Refining an antibody Fv against ribosomal protein L38e

The target is the 50S ribosomal protein L38e from the Asgard group of archaea. The antibody is modelled on a largely helical site that mixes hydrophobic and charged side chains. All structures and outcomes here come from computation, with no affinity measured.

Target sequence: MPSEITKDRLEEIIQLTIDQNGELRTKRHKGDIKLKFRTKKKLYTIKLPLKEAEAIINDLSSKIDVVGFS

Starting Fv: VH: QVQLVQSGAEVKKPGASVKVSCKASGYSSTLLFINWVRQAPGQGLEWMGWILTTPGATNYAQKVQGRVTMTADTSTSTAYMDLRSLRSDDTAVYYCARERLFVSGGTPNAMDVWGQGTTVTVSS VL: DIVMTQTPLSLSVTPGQPASISCKSSQSLFLFFNNHRLYWYLQKPGQPPQLLIYEVSNRFSGVPDRFSGSGSGTDFTLKISRVEAEDVGIYYCMQDRRRQPTFGQGTKVEIK

Predicted structure:
């Protein structure tokens, strides 16, 4: 069910998540963060370095709900 | 350089509708939002909503929910804001403003380019 | 909705003197990683608004370094170290934390 993606699909999946009024879940793993994009059909996942993930989380928080990270 | 060019001034009566256009001269990015912001005479700025131009998802301010429709035509690089059931307190200058989200995180996600504004006057 | 309150609403400054504008939000604008979605715009006479400062303290491209932003939580400040004639206009703070952006009521800056 979960689909792991690479960076080249990240903009596509962000666009889909916004379009479907989905949500972004986050989970911290040592020096990385796993981003989980919940859409209507699928959960898309990507693991990114902390700094890169922080930027994406901050930017997306104005457009979709972000949960699971504090 | 991106420029946003808006349609001309409109004079309307209460109860009518108005459709303002906003044409971009460099429509090339994914994750492109067009925001609409209005300013009544002598008043501050009021956000009305945004449209994600592809594929067209919208988010409207609560105050105008139900009276506004935002659309985009990517083939002409033009966004539209349609406001219905006009009242005298809808008299304002209406701005469109571009906002892009970059996944690289190096560029500001903000309303960084604004149109020249469209004056809409609603009077009996 | 998050209410943004600016003080003062009007400011008359002698050329070359500093100016300071306060913006207070009704709720914390704090996000993950000590980040705040707080922005400053300038509307010069007869012009559309233009972006000055994004995410509290980052100057937008082409904005002079005499402009600086600071603050956190609910309290934010825009400072102009030496006001010049081209700085005249209305300054707005804005937040977009919860998918419903709101502006402060504006601060008119003029030269004595």
């Amino acid at each position: 069910m979960p689909s792991e993606i690479t960076k080249d699909r990240l903009e596509e999946i962000i666009q889909l998540t916004i379009d479907q009024n989905g949500e972004l879940r986050t989970k911290r793993h040592k020096g990385d963060i796993k981003l989980k994009f919940r859409t209507k059909k699928k959960l898309y996942t990507i693991k990114l370095p902390l700094k890169e993930a922080e930027a994406i989380i901050n930017d997306l928080s104005s457009k979709i709900d972000v949960v699971g990270f504090s | 350089q991106v420029q946003l060019v808006q349609s001309g001034a409109e004079v309307k009566k209460p109860g009518a509708s108005v459709k303002v256009s906003c044409k971009a001269s460099g429509y090339s990015s994914t994750l492109l939002f067009i925001n609409w912001v209005r300013q009544a005479p002598g008043q501050g700025l009021e956000w009305m909503g945004w449209i994600l131009t592809t594929p067209g998802a919208t988010n409207y301010a609560q105050k105008v929910q139900g009276r506004v429709t935002m659309t985009a035509d990517t083939s002409t690089s033009t966004a539209y804001m349609d406001l219905r059931s006009l009242r005298s307190d809808d008299t304002a200058v209406y701005y469109c403003a571009r906002e892009r989200l970059f996944v690289s995180g190096g560029t500001p996600n903000a309303m960084d380019v604004w149109g020249q504004g469209t004056t809409v006057t609603v009077s009996s | 909705d998050i209410v943004m309150t600016q003080t003062p609403l009007s400011l008359s400054v002698t050329p070359g003197q500093p100016a300071s504008i306060s913006c207070k939000s009704s709720q914390s604008l704090f996000l993950f990683f000590n980040n705040h979605r707080l922005y400053w715009y300038l509307q010069k006479p007869g012009q559309p608004p233009q972006l000055l400062i994004y995410e509290v303290s980052n100057r937008f491209s082409g904005v002079p370094d005499r402009f600086s932003g600071s603050g956190s939580g609910t309290d934010f400040t825009l400072k102009i170290s030496r006001v010049e004639a081209e700085d005249v206009g209305i300054y707005y703070c804005m937040q977009d934390r919860r998918r419903q952006p709101t502006f402060g009521q504006g601060t008119k800056v003029e030269i004595k």

The site includes the target's Glu11 to Asn21 and Leu50 to Asp65 stretches. Antibody residues are labelled VH or VL, unlabelled residues belong to the target, and numbering is sequential along each chain. Each trial is built on, and compared with, the best design so far, called the incumbent.

1. VH F102L replaces a CDR-H3 phenylalanine that only grazes Asp59. The prediction is essentially unchanged, so the incumbent stays. The leucine rests against Ile14, Ile56 and Asp59, showing that added contact need not improve a design.

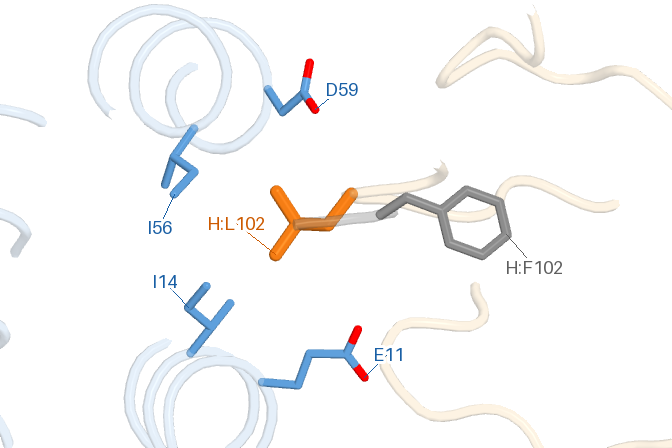
VH F102L near Ile14, Ile56 and Asp59, with the old side chain gray, the new one orange and target residues blue. Each close-up shows one of several predicted models, with close polar atoms joined by dashes; the description keeps to bonds found in a majority of the models.

2. VH W50E/P55H/L101D changes residues that lie against Lys63, against Gln15 and Asp19, and against Asp59, respectively. The result is a large predicted loss. No reliable pose emerges, so the new contacts are unknown. Removing hydrophobic surface or putting an acid beside Asp59 could be responsible.

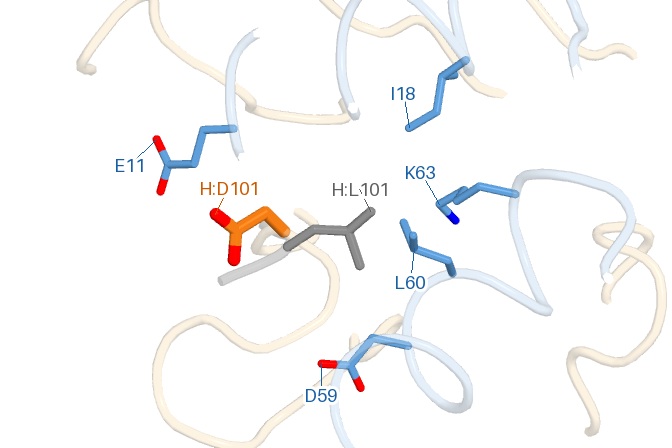
VH L101D, overlaid on the earlier pose, near Asp59, Leu60 and Lys63.

3. VH L31Y/A57E comes with VL R99K. VH Leu31 touches Glu11, Ile14 and Gln15, while VH Ala57 brushes Ile18 and Asp19. VL Arg99 lies along Ser62 to Ile64, hydrogen-bonds to Asn21 and forms a salt bridge with Asp65. A large predicted loss follows. The complex cannot be placed with confidence, and no single replacement can be blamed.

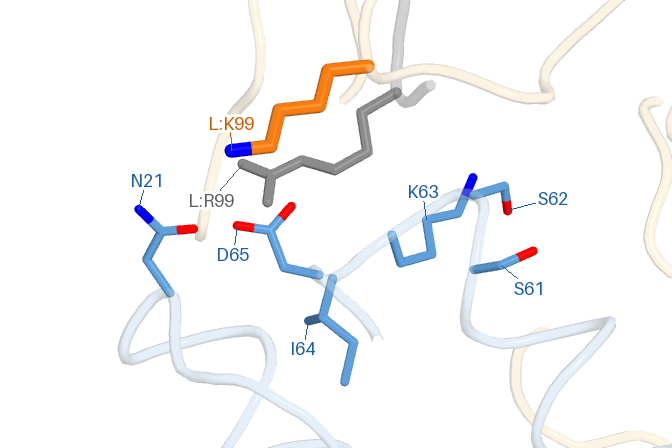
VL R99K, overlaid on the earlier pose, near Asn21, Lys63 and Asp65.

4. VH F33W enlarges a CDR-H1 ring that sits against Ile18 and Lys63. This alone brings a large predicted loss. Tryptophan touches the same residues, but the pose shifts and VL Arg37 leaves Ser62, suggesting that the larger ring does not fit the original arrangement.

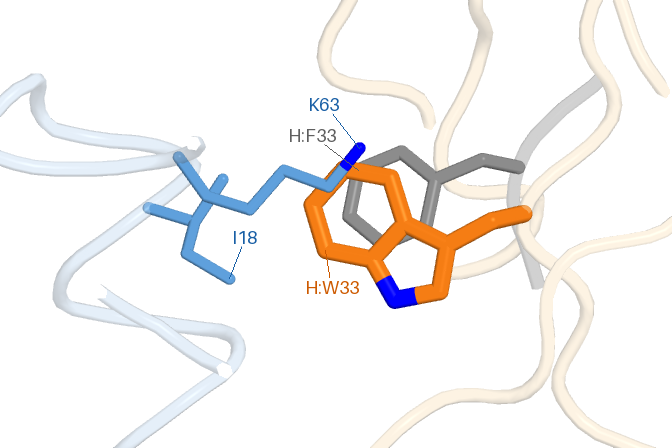
VH F33W beside Ile18 and Lys63.

5. VL L31S puts a small polar residue in place of a CDR-L1 leucine that contacts Ser61. The prediction holds level, and leucine stays. Serine only skims Asn58 and Ser61, and VL Arg37 loses Ser62, but VL Phe32 picks up Ser61, perhaps compensating.

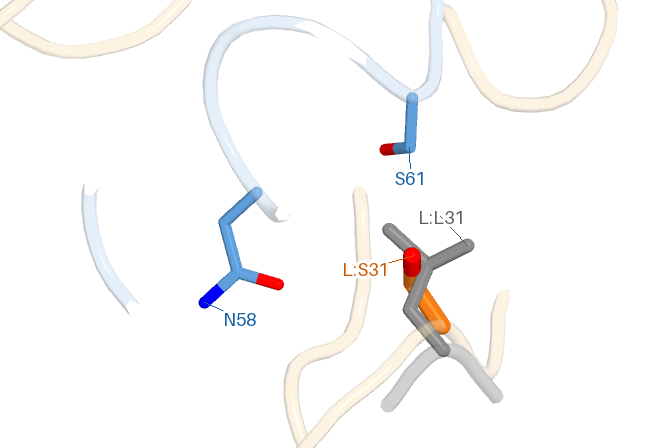
VL L31S beside Asn58 and Ser61.

6. VL R37V replaces an arginine that hydrogen-bonds to the Asn58 backbone and leans on Ser62. The outcome is a predicted loss. Valine makes only faint contact with Ser61. The missing hydrogen bond is the likelier cause, since the Ser62 contact disappears without penalty in trial 5.

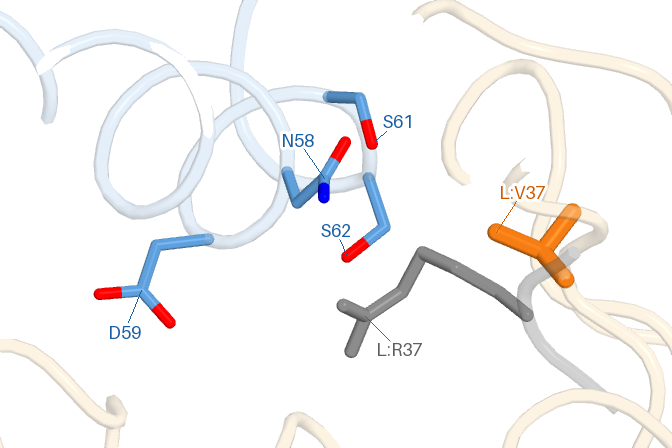
VL R37V near Asn58, Ser61 and Ser62.

7. VH P55V exchanges a CDR-H2 proline resting on Gln15 and Asp19. It yields a predicted gain and becomes the incumbent. Valine keeps only the Asp19 contact, but VH Leu52 now reaches Gln15, and VH Thr54 trades its backbone hydrogen bond with Gln15 for a side-chain one. Ile18 gains VH Ala57 as a partner while losing VH Phe33. Removing proline's constraint probably lets the loop settle better against the helix.

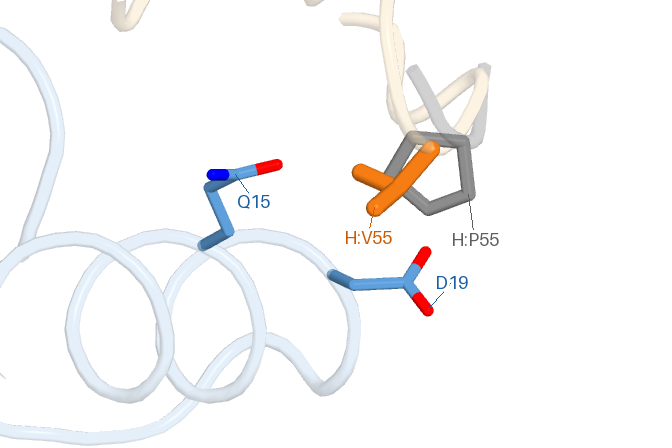
VH P55V beside Gln15 and Asp19.

8. VH W50Q/E99Q and VL R99W alter three partners of Lys63. VH Trp50 covers it and Ile18, VH Glu99 forms a salt bridge with it, and VL Arg99 lies alongside while bonding to Asn21 and Asp65. The predicted loss is large. There is no dependable pose to inspect, though giving up both salt bridges and the VH aromatic ring is a plausible cause.

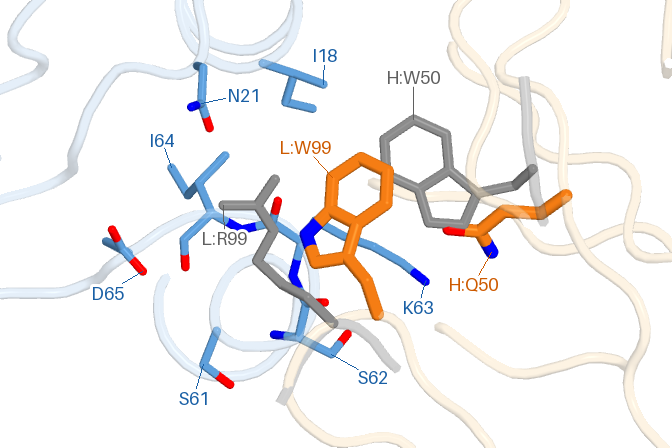
VL R99W and VH W50Q near Ile18, Asn21, Lys63 and Asp65.

9. VH G105P replaces a CDR-H3 glycine that has no lasting contact with the target. The prediction hardly moves, and glycine is retained. Proline makes no steady contact either, which may explain the indifference.

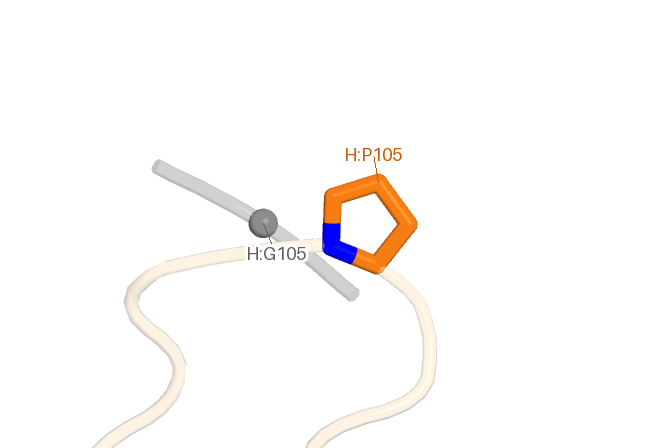
VH G105P, with no target residue close enough to draw.

10. VH W50T/V55L is combined with VL F33M. VH Trp50 contacts Ile18 and Lys63, VH Val55 contacts Asp19, and VL Phe33 sits among Ile33, Glu54, Ile57 and Phe69. Together they give a large predicted loss. The threonine loses steady contact, the leucine touches Gln15 and Asp19, and the methionine reaches only Leu50. New contacts from VH Phe102 to Ala55 and Asp59 apparently cannot make up for two missing rings.

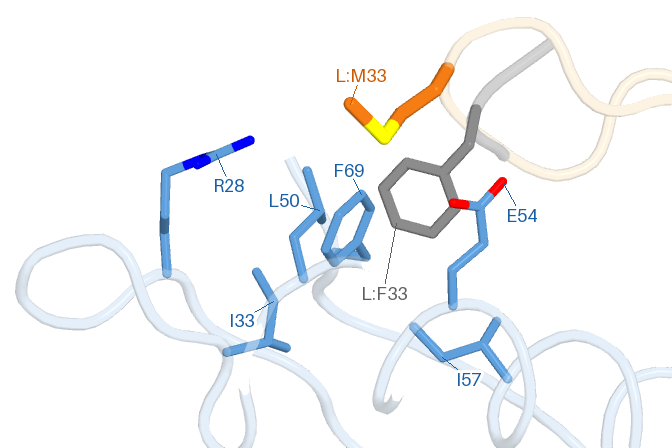
VL F33M among the target's Ile33, Leu50, Glu54, Ile57 and Phe69.

11. VH F33V/L101R accompanies VL E55W. VH Phe33 touches Lys63, VH Leu101 touches Asp59, and VL Glu55 hydrogen-bonds to Asn58 while lying near the like charge of Asp59. This produces a large predicted loss. The valine still meets Lys63, the arginine forms salt bridges with Glu11 and Asp59, and the tryptophan rests on Asn58. These contacts do not explain the result, although hydrophobic packing lost elsewhere, on Ile14, Ile33 and Val66, may contribute.

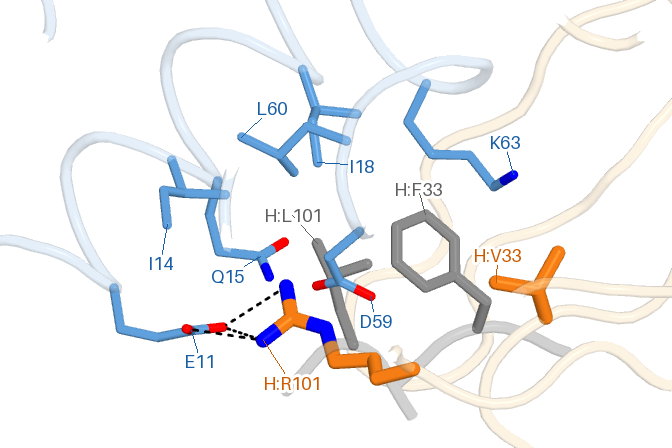
VH F33V/L101R near Glu11, Asp59 and Lys63.

12. VH V103L/N109S is paired with VL L31I. VH Val103 scarcely reaches Glu11, VH Asn109 lies against Asp59, and VL Leu31 contacts Asn58 and Ser61. The set gives a predicted gain, and all three replacements join the incumbent. VH Leu103 nestles against Ile14 and Ile56 and makes a backbone hydrogen bond to Asp59. VH Ser109 also bonds to Asp59, while VL Ile31 keeps Asn58. Elsewhere, VL Arg99 trades its Asp65 salt bridge for a bond to the Lys63 backbone. Hydrophobic cover next to polar bonds probably helps, but the individual contributions cannot be separated.

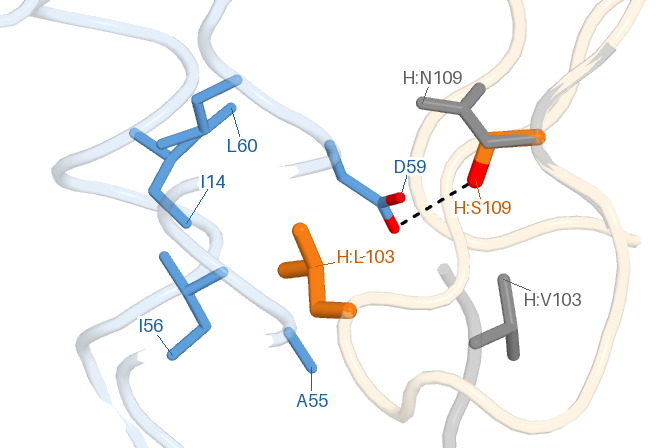
VH V103L/N109S near Ile14, Ile56 and Asp59, with the earlier binder overlaid on the new pose.

13. VH T30P replaces a threonine that hydrogen-bonds to Glu11. No appreciable change is predicted, so threonine remains. Proline just brushes Glu11, and VL Arg99 switches back from the Lys63 backbone to Asp65. The Glu11 bond seems dispensable, or else its loss is offset.

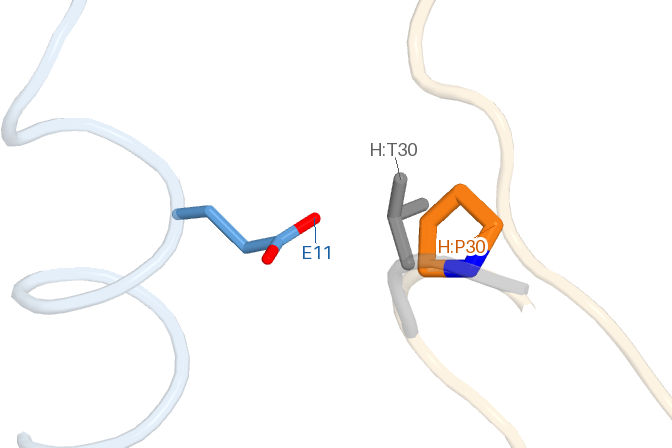
VH T30P beside Glu11.

14. VL R99K, now on its own, changes an arginine that bonds to Asn21 and the Lys63 backbone and touches Lys63 and Ile64. The prediction is about even, and the incumbent stands. The new lysine keeps the Asn21 bond and Lys63 packing and forms a salt bridge with Asp65. Either long cation appears to serve, which casts suspicion on the VH replacements of trial 3, although the background differs.

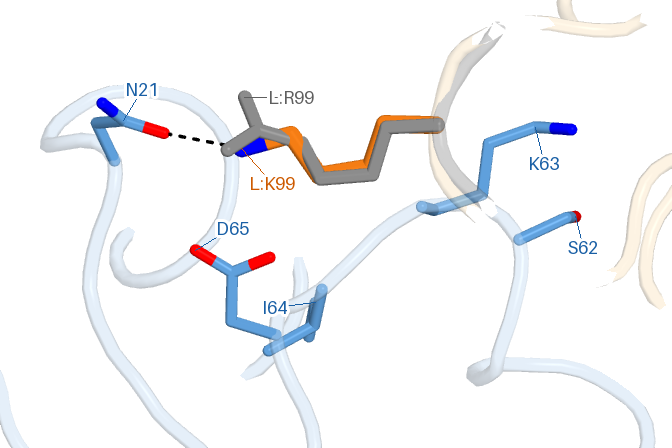
VL R99K near Asn21, Lys63, Ile64 and Asp65.

15. VH A57Y/S109Y is tried with VL F33I. VH Ala57 contacts Ile18 and Asp19, VH Ser109 bonds to Asp59, and VL Phe33 lies on Leu50 and Glu54. A large predicted loss results. VH Tyr57 keeps both neighbours, but VH Tyr109 has no stable contact, VH Leu103 loses its Asp59 bond, and VL Ile33 touches only Leu50. Disturbed bonding around Asp59 and the missing VL ring are both plausible causes.

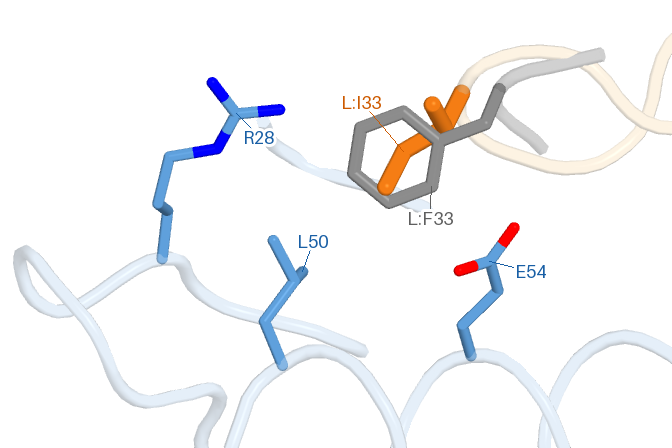
VL F33I near Arg28, Leu50 and Glu54.

16. VH W50Y goes with VL R37N/D96Q. VH Trp50 spans Ile18 and Lys63, VL Arg37 bonds to the Asn58 backbone, and VL Asp96 touches Ser62. The variant shows a predicted loss. Tyrosine retains only Lys63, asparagine bonds to Ser61 instead, and glutamine stays on Ser62. VH Leu103 and VH Ser109 also lose their Asp59 bonds, so the cost may be spread across the interface.

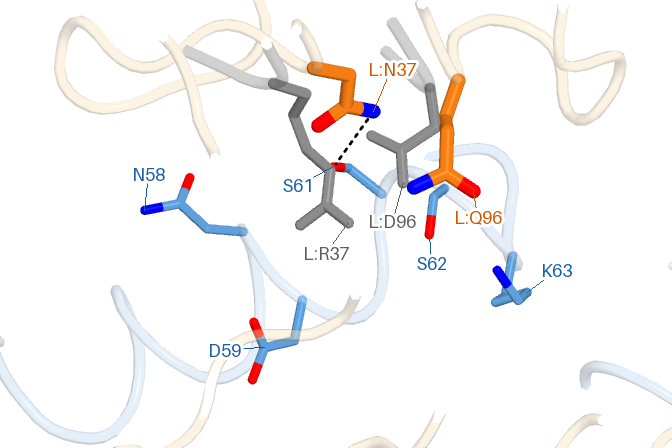
VL R37N/D96Q near Asn58, Ser61 and Ser62.

17. VH L31Y/S109T is joined by VL N35Y. VH Leu31 rests on Ile14 and Gln15, VH Ser109 bonds to Asp59, and VL Asn35 bonds to Glu54 and touches Asn58. The outcome is a predicted loss. VH Tyr31 exchanges Ile14 for Glu11, and VL Tyr35 touches Glu54 and Asn58 without the hydrogen bond. VH Thr109 still bonds to Asp59, but VH Leu103 no longer does. The tyrosines may be displacing better-matched interactions, though neither is tested alone.

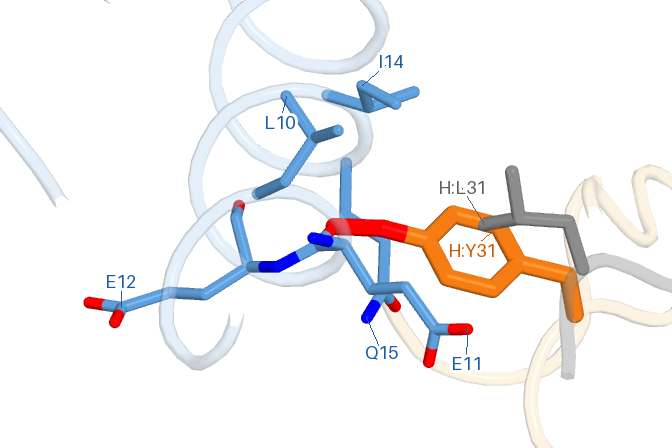
VH L31Y near Glu11, Ile14 and Gln15.

18. VL F32P replaces a ring lying against the target's Ile33 and Ile57. The prediction stays much the same, and the replacement is not kept. Proline contacts Phe69 instead, so one hydrophobic contact may stand in for another.

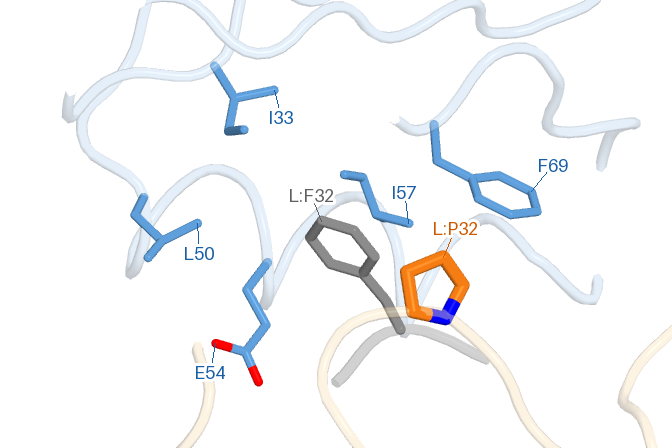
VL F32P near the target's Ile33, Ile57 and Phe69.

The best design is the incumbent from trial 12, carrying VH P55V/V103L/N109S and VL L31I. It shows a large predicted gain over the start, and its interface is modelled with confidence.

Final Fv: VH: QVQLVQSGAEVKKPGASVKVSCKASGYSSTLLFINWVRQAPGQGLEWMGWILTTVGATNYAQKVQGRVTMTADTSTSTAYMDLRSLRSDDTAVYYCARERLFLSGGTPSAMDVWGQGTTVTVSS VL: DIVMTQTPLSLSVTPGQPASISCKSSQSLFIFFNNHRLYWYLQKPGQPPQLLIYEVSNRFSGVPDRFSGSGSGTDFTLKISRVEAEDVGIYYCMQDRRRQPTFGQGTKVEIK

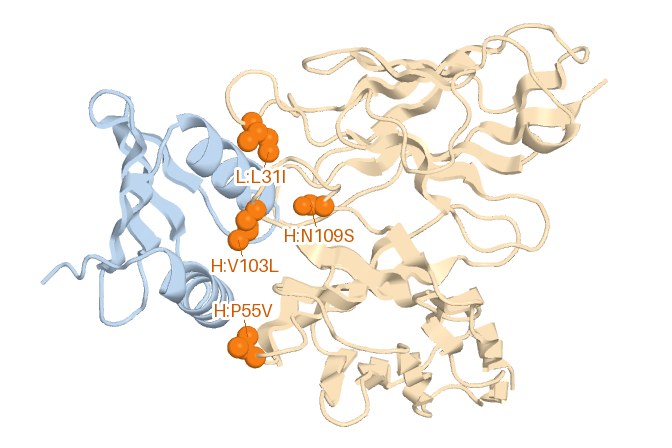
The whole final complex, with the target pale blue, the binder pale orange and side chains that differ from the start as orange spheres.

Against this target, the predictions favor moderately sized aliphatic side chains along the helices: VH Leu103 on Ile14 and Ile56, VH Leu31 on Ile14 and Gln15, and VH Val55 beside Gln15 and Asp19. Only the valine has a benefit shown in isolation. The favored design surrounds Lys63 with the rings of VH Phe33 and VH Trp50 and the negative charge of VH Glu99, and lays VL Phe33 over Leu50 and Glu54. Its polar contacts include VL Arg37 to the Asn58 backbone, VH Ser109 and the VH Leu103 backbone to Asp59, and a long cation at VL position 99 to Asn21.

The predictions argue against enlarging VH Phe33 to tryptophan or shortening VL Arg37. Every variant that replaces VH Trp50, VH Leu101 or VL Phe33, or introduces tyrosine, also shows a predicted loss, though always alongside other replacements. VH positions 30, 102 and 105 and VL positions 31 and 32 appear more forgiving. Extra contacts, even salt bridges, are no assurance of a predicted gain, especially when existing packing is given up for them.